The target is a HEAT repeat domain-containing protein from Bacillota, or possibly one domain of it. Its site is mostly helical, and the binder is an antibody Fv.

Target sequence: MNDQKEIEKIKKLTEKKKTAPIIKMMGKADSDVLVVALDALGKIGDEDSFNMITHYLEHEDAKVRVAACKAALVIDTEYMKTRVRHQLMVETDPEAKKQMQEAMNSSKETRV

Starting binder: VH: QVQLQESGPGLVKPSQTLSLTCSFSGFSLSTTASAVGWIRQPSGKGLEWLAYIFYDGDAYYNPSLKSRLTISKDTSKNQVSLKITSVTAADTAVYFCARLDLGAFSYWGQGTLVTVSS VL: DIQMTQSTSSLSASVGDRVTITCRASQRVFYIVAWYQQKPGKAVKLLIYYASSLQSGVPSRFSGSGSGTDYTLTISSLQQEDFATYFCQQYLFATLTFGQGTKLEIK

Computed backbone of the complex, before any changes:
Amino acid sequence: MNDQKEIEKIKKLTEKKKTAPIIKMMGKADSDVLVVALDALGKIGDEDSFNMITHYLEHEDAKVRVAACKAALVIDTEYMKTRVRHQLMVETDPEAKKQMQEAMNSSKETRV
Amino acid sequence: QVQLQESGPGLVKPSQTLSLTCSFSGFSLSTTASAVGWIRQPSGKGLEWLAYIFYDGDAYYNPSLKSRLTISKDTSKNQVSLKITSVTAADTAVYFCARLDLGAFSYWGQGTLVTVSS
Amino acid sequence: DIQMTQSTSSLSASVGDRVTITCRASQRVFYIVAWYQQKPGKAVKLLIYYASSLQSGVPSRFSGSGSGTDYTLTISSLQQEDFATYFCQQYLFATLTFGQGTKLEIK
């Protein structure tokens, strides 16, 4: 319930490409809000979004790690693909590892 | 400790295929997300990246040379090999292999000189 | 492809000097820049990665900085062993590209 108001705010900020307010909200957000925020940062794809996504790849919650990996792949740089490849090697949560692998495979399929 | 060593023919005739092997120790491609790659340096010139390959066989090539390059690995031997077809004098260089960690070349071999000459 | 430009090909300096070597990318590279040291007869050595992170075993007199398209390597007090050629490199995209090199020579 609390999350719905934050999620709607993040969606509006994403349309305006307002990275700094989204990042500020992430400091107090629970995992459900973090997933939405990371998706937003991937869509914006600016320098601050890039750095924040990189930080969240190592988050304690596997759901958040998956969201960070998906966002990293949206930015579409080889550095981010290399970070996701590394995360796949060390990921201990089987469902997270499966979702990360699926995201990586889908990323490769959309390329010519 | 991580070590890499290049081996190659020293001298290759124009139009032939140049084959290089990188032998490494202190890590294995099967247990790391690292890649192994090749860089060359013509005498008195800068560094030119050629190719790299990951543990899963994904390989990446410099687009300007891609049609002439083939990189391969032999994980059980801790080796990575590079072939360059149809060589000319422009391929004369010192060839380095190096380990990539997140895209940066963390550890390099000493290099091996390859001369393309008639 | 991203071009990395080191506008100074050669630089003369004395032991004890503060030296700055610059590198410019043809587009923003989001801090994904490394710096290397090359000496004749020795393996190339990684000094700096992620624009400013010091590689293990590299002396603290080396530092990196920059953002956007402009990056620098600084040697705070030059030592005799620091005379070498220095290269920057971007690794944001799959096509890895190096700067042309800056040769640091004894004055």

The site comprises E47, F50, E78, Y79, T82, R83, R85, H86, L88, M89 and K108 in helices, with D46 and T77 in loops. Binder residues are marked heavy or light, and unmarked residues are the target's. Numbering is sequential along each chain rather than by an antibody scheme.

All structures and outcomes here are computed, and none has been tested by experiment. Each variant is compared with the template, the best design so far.

## Variant 1

Say we engineer light L92->N into the binder. Gain, loss, or no real change in binding?

Result: A large predicted loss. Light L92, in CDR-L3, rests against F50 and T77 while its backbone hydrogen-bonds to those of E78 and Y79. Asparagine yields no reliable pose, perhaps because a polar amide cannot replace that nonpolar packing.

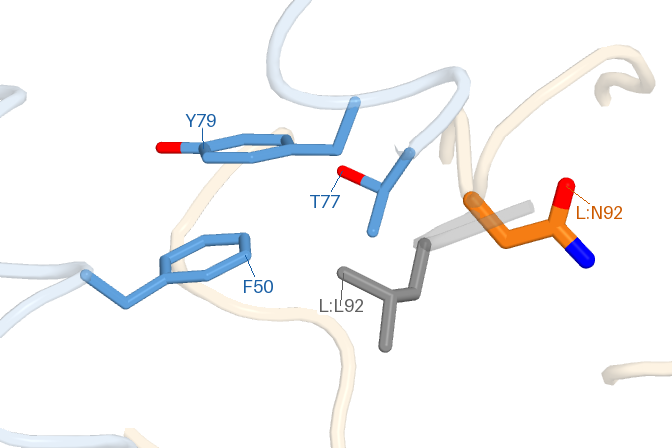
Light L92->N beside F50, T77 and Y79, with the old side chain gray, the new one orange and target residues blue. Here and below, any dashes link polar atoms that lie close in one sampled model; the text goes by what most predictions agree on, which may be fewer bonds.

## Variant 2

Is the light L92->H variant likely to gain or lose affinity?

Result: Likely to lose a great deal. The binder cannot be placed with confidence. Histidine's flat, polar ring presumably fits poorly where leucine meets F50 and T77.

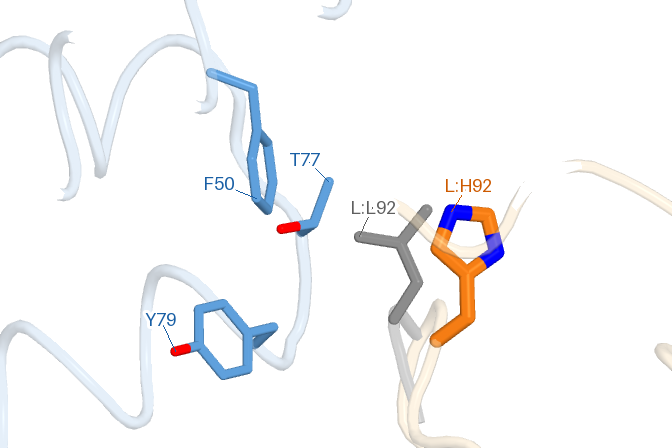
Light L92->H beside F50, T77 and Y79.

## Variant 3

What happens to binding when the binder carries heavy A33->L / light I32->F?

Result: Predicted binding deteriorates sharply. In the template, heavy A33 touches H86, and light I32 lies against F50 and Y79. Both replacements are bulkier and may crowd the interface, but there is no trustworthy pose and neither is tested alone.

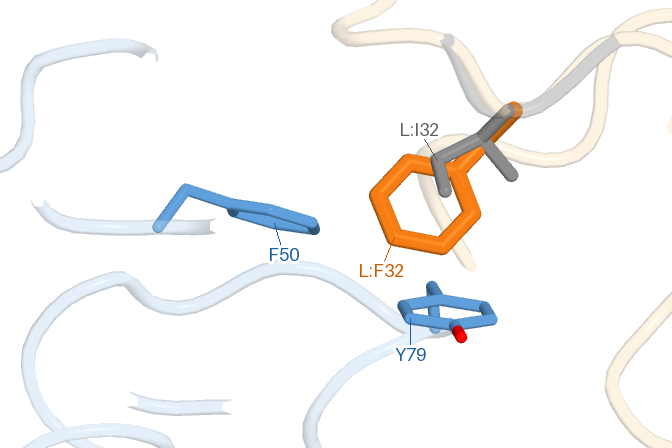
Light I32->F, overlaid on the template's pose, with F50 and Y79.

## Variant 4

Suppose we introduce light L92->K. Gain, loss, or no real change?

Result: A predicted loss, again with an uncertain pose. It is milder than with asparagine or histidine, possibly because lysine's hydrocarbon stem partly imitates leucine. The starting design remains the template.

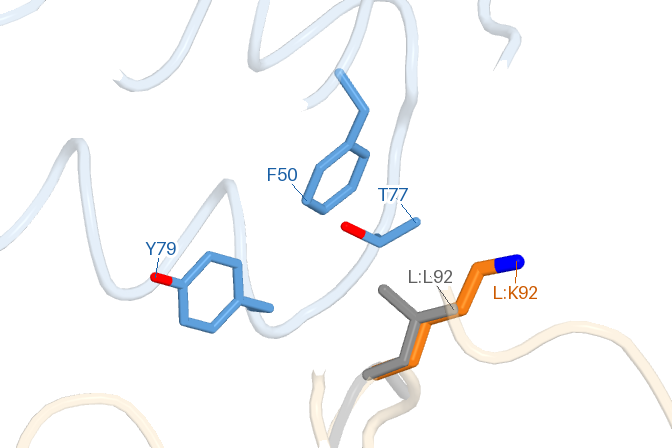
Light L92->K beside F50, T77 and Y79.

## Variant 5

Is heavy T32->G / heavy L100->A likely to gain or lose affinity?

Result: Likely to gain. Heavy position 32 only grazes M89 before and after, and heavy position 100 makes no lasting target contact. Elsewhere, heavy D56 gains a salt bridge to K108, while heavy Y55 loses its packing on R85 and heavy L102 its packing on T82. Smaller side chains may let the loops settle differently. Both mutations enter the template.

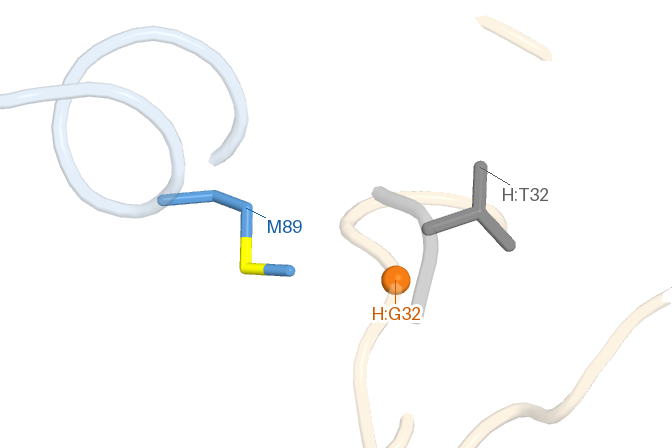
Heavy T32->G near M89.

## Variant 6

What happens to binding with light F30->H?

Result: Predicted binding deteriorates. Both rings contact E47 and F50 from CDR-L1, and heavy L102 even regains T82, so the contacts do not explain the drop. The more hydrophobic phenylalanine may simply suit F50 better.

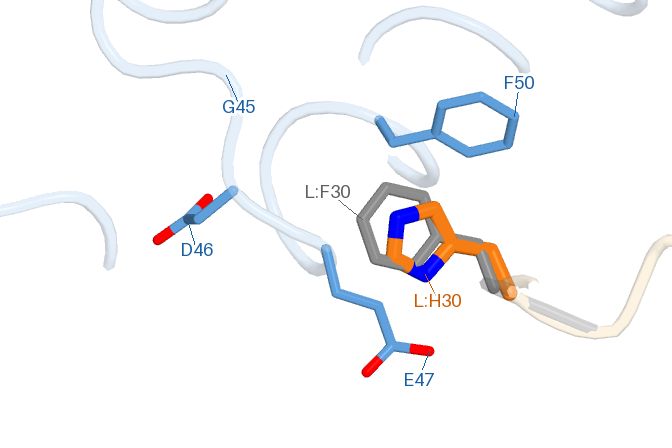
Light F30->H with G45, D46, E47 and F50.

## Variant 7

Say we engineer in light F93->Y. Gain, loss, or no real change?

Result: No real change is predicted. Either ring leans on T77, and the added hydroxyl finds no evident target partner. The template keeps phenylalanine.

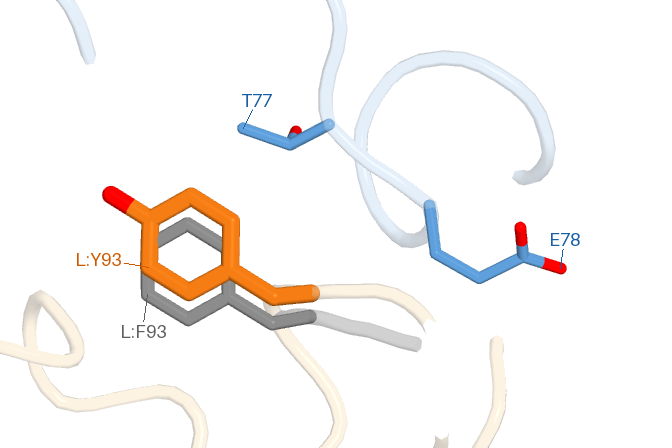
Light F93->Y near T77 and E78.

## Variant 8

Would heavy F54->W / light A94->R be expected to gain or lose affinity?

Result: Expected to lose heavily. At heavy position 54, in CDR-H2, tryptophan keeps the R85 contact and adds T82. Light R94 still touches E78, as alanine does, and forms a salt bridge with it, but also brings positive charge close to K81. That repulsion may outweigh the new bridge, though the two mutations are not separated here.

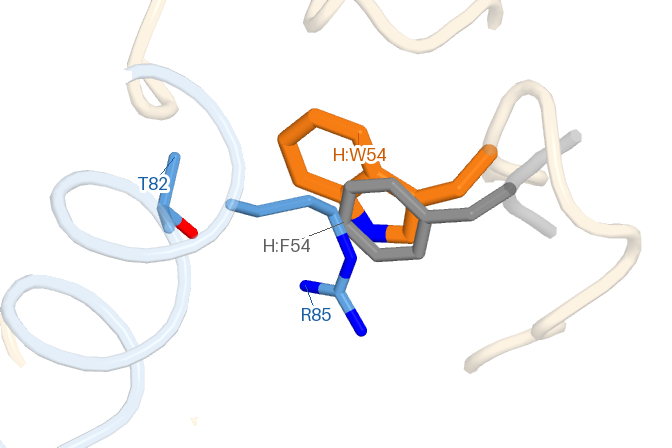
Heavy F54->W with T82 and R85.

## Variant 9

How does binding respond to heavy T31->Y / heavy F54->D / light R28->K / light I32->S?

Result: It is predicted to deteriorate sharply, leaving no dependable pose. Heavy T31 only brushes M89 in the template, but heavy F54 covers R85, light R28 pairs with E47, and light I32 meets F50 and Y79. Making two hydrophobic contacts polar is a plausible cause, though no single mutation can be blamed.

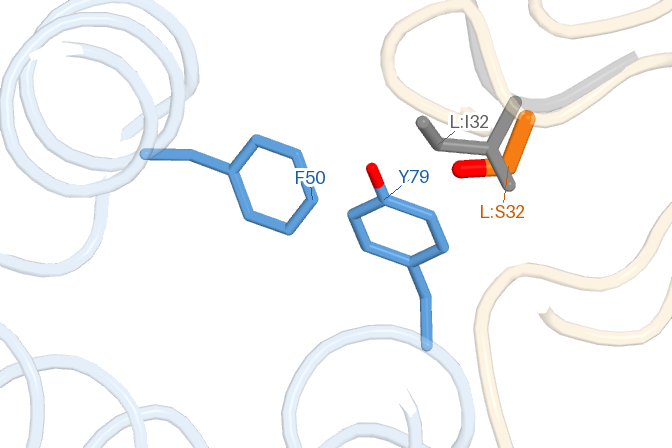
Light I32->S, overlaid on the template's pose, with F50 and Y79.

## Variant 10

Suppose we make light Y50->N. Gain, loss, or no real change?

Result: No real change in predicted binding. Light Y50, in CDR-L2, hydrogen-bonds to target N51, whereas asparagine merely skims Y79. Light Y31 picks up a bond to target N51 and heavy L102 regains T82, which may compensate. The template stays as it is.

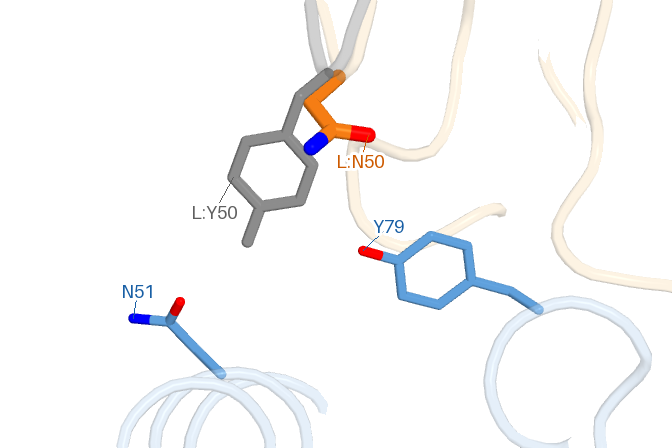
Light Y50->N with target N51 and Y79.

## Variant 11

Is heavy F54->D / heavy Y55->D likely to gain or lose affinity?

Result: Likely to lose. Heavy D54 trades ring packing on R85 for a salt bridge, while heavy position 55 stays at the fringe of the interface. Heavy Y52 loses a hydrogen bond to E78, and packing by heavy A33 on M89 and heavy D58 on R85 disappears. With heavy D56 and D58 already present, further acids may unsettle the loop.

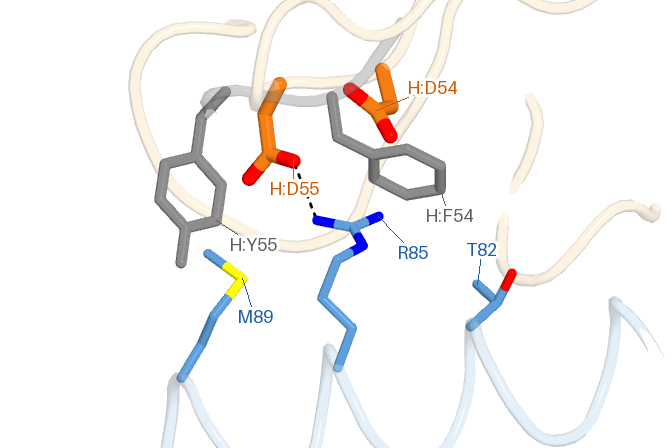
Heavy F54->D / heavy Y55->D with T82, R85 and M89.

## Variant 12

What happens to binding when the binder carries heavy Y60->S?

Result: Predicted binding improves greatly. In the current template, this CDR-H2 tyrosine makes only glancing contact with E78, K81 and R85. Serine hydrogen-bonds to E78, and light Y31 gains packing on F50 and a hydrogen bond to target N51. A hydroxyl without the bulky ring may let the whole Fv seat better. This variant becomes the template.

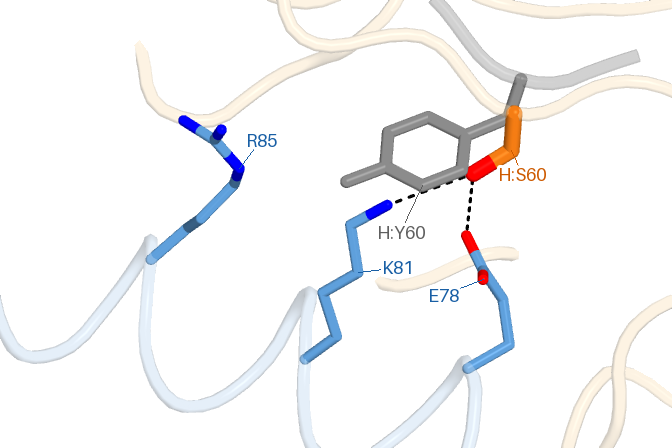
Heavy Y60->S with E78, K81 and R85.

## Variant 13

Say we engineer in heavy F54->W / heavy L102->I. Gain, loss, or no real change?

Result: No real change is predicted. Tryptophan covers T82 and R85, as phenylalanine now does. In CDR-H3, isoleucine keeps R83 and exchanges T82 for H86. Heavy Y55 gains a hydrogen bond to the R85 backbone, while light Y31 lets go of target F50 and N51. These shifts seem to balance, and neither mutation is kept.

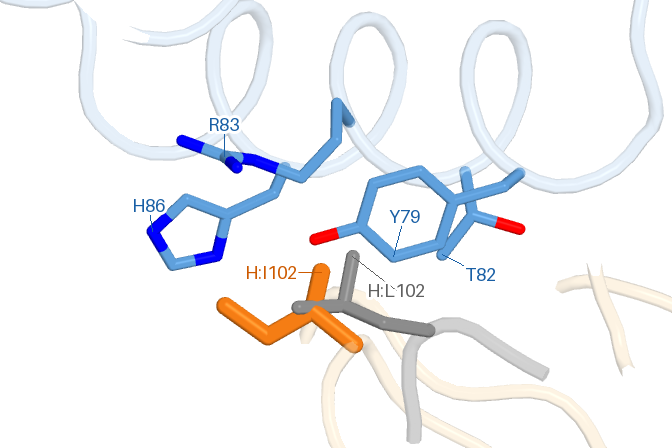
Heavy L102->I with Y79, T82, R83 and H86.

## Variant 14

Is heavy L102->F / light F30->D / light Y31->D / light I32->L likely to gain or lose affinity?

Result: Likely to lose a great deal. Heavy F102 adds contacts with Y79 and H86, and light L32 retains F50 and Y79. Both aspartates, however, give up aromatic packing on F50 and sit near the negatively charged E47, which loses its salt bridge with light R28. Repulsion and lost packing are plausible causes, though no mutation is isolated.

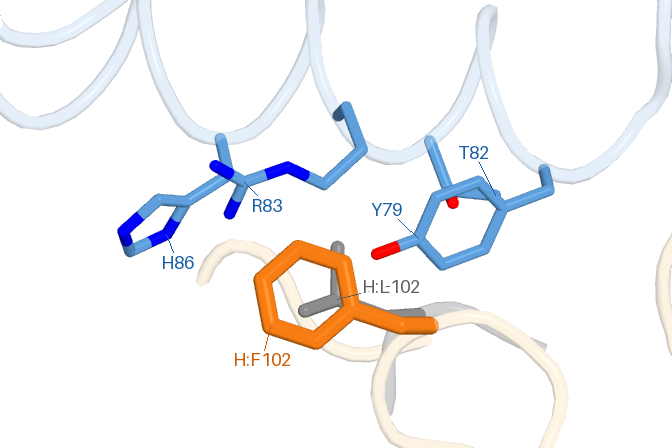
Heavy L102->F with Y79, T82, R83 and H86.

## Variant 15

What happens to binding with heavy G32->T / light Y31->N / light F93->Y / light T95->P?

Result: Predicted binding improves. The restored heavy T32 grazes M89, as glycine does. Light N31 gives up tyrosine's contacts with target F50 and N51 and scarcely reaches E47. Light Y93 stays on T77, and light position 95 has no persistent target contact either way. The contacts leave the gain unexplained, although proline might stiffen CDR-L3. All four mutations enter the template.

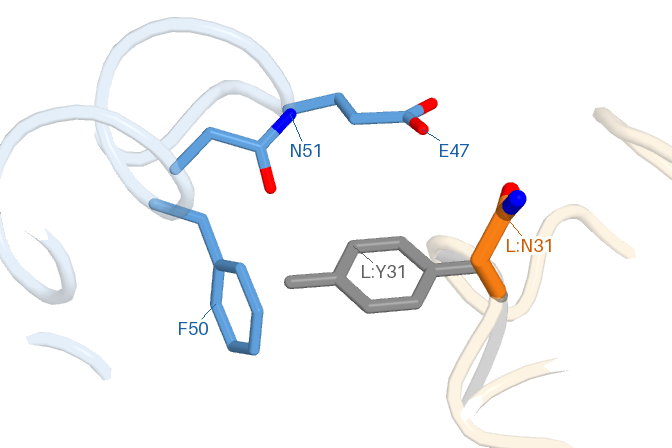
Light Y31->N with target E47, F50 and N51.

## Variant 16

Suppose we introduce heavy D58->Q / heavy S60->Y. Gain, loss, or no real change?

Result: A predicted loss. Heavy D58 forms salt bridges with R85 and K108, whereas neutral glutamine offers only packing and a hydrogen bond to K108. Heavy Y60 bonds to and leans on R85, abandoning serine's bond to E78. Either change could contribute, and neither is kept.

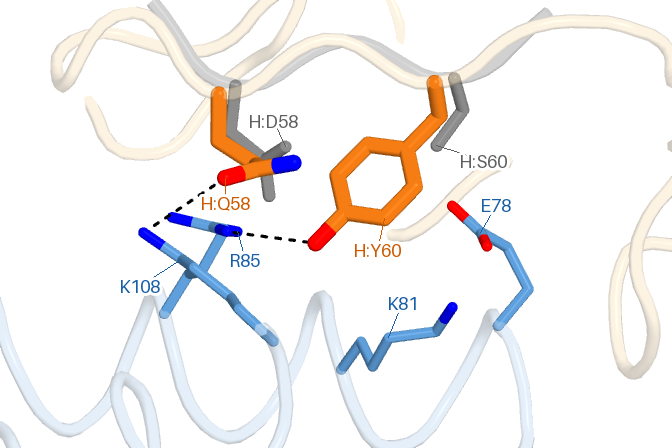
Heavy D58->Q / heavy S60->Y with E78, K81, R85 and K108.

## What the predictions favor

Variant 15 is the best design overall, with a confidently modelled interface and far better predicted binding than the start. It differs from the start by heavy Y60->S / heavy L100->A / light Y31->N / light F93->Y / light T95->P.

Final binder: VH: QVQLQESGPGLVKPSQTLSLTCSFSGFSLSTTASAVGWIRQPSGKGLEWLAYIFYDGDASYNPSLKSRLTISKDTSKNQVSLKITSVTAADTAVYFCARADLGAFSYWGQGTLVTVSS VL: DIQMTQSTSSLSASVGDRVTITCRASQRVFNIVAWYQQKPGKAVKLLIYYASSLQSGVPSRFSGSGSGTDYTLTISSLQQEDFATYFCQQYLYAPLTFGQGTKLEIK

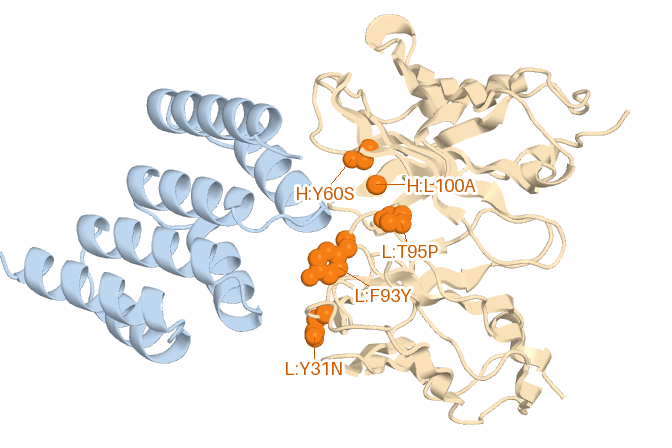
The final complex, with the target pale blue, the binder pale orange and side chains that differ from the start as orange spheres.

On the light chain, the predictions favor hydrophobic cover for target F50, T77 and Y79: leucine at position 92, phenylalanine at 30 and isoleucine at 32, supported by light Y91. Light R28 supplies a positive partner for E47, and light position 93 accepts phenylalanine or tyrosine.

On the heavy chain, they favor an aromatic ring at position 54 against R85, aspartates at 56 and 58 for R85 and K108, and a small hydrogen-bonding serine at 60, which joins heavy Y52 at E78. A small heavy A33 and an aliphatic side chain at heavy position 102 complete the packing around H86.

The predictions disfavor polar replacements at light positions 92 and 30. Less certainly, because the evidence comes from combined mutations, they also argue against acids near E47, extra acids in CDR-H2, positive charge beside K81, and added bulk at heavy position 33 together with light position 32.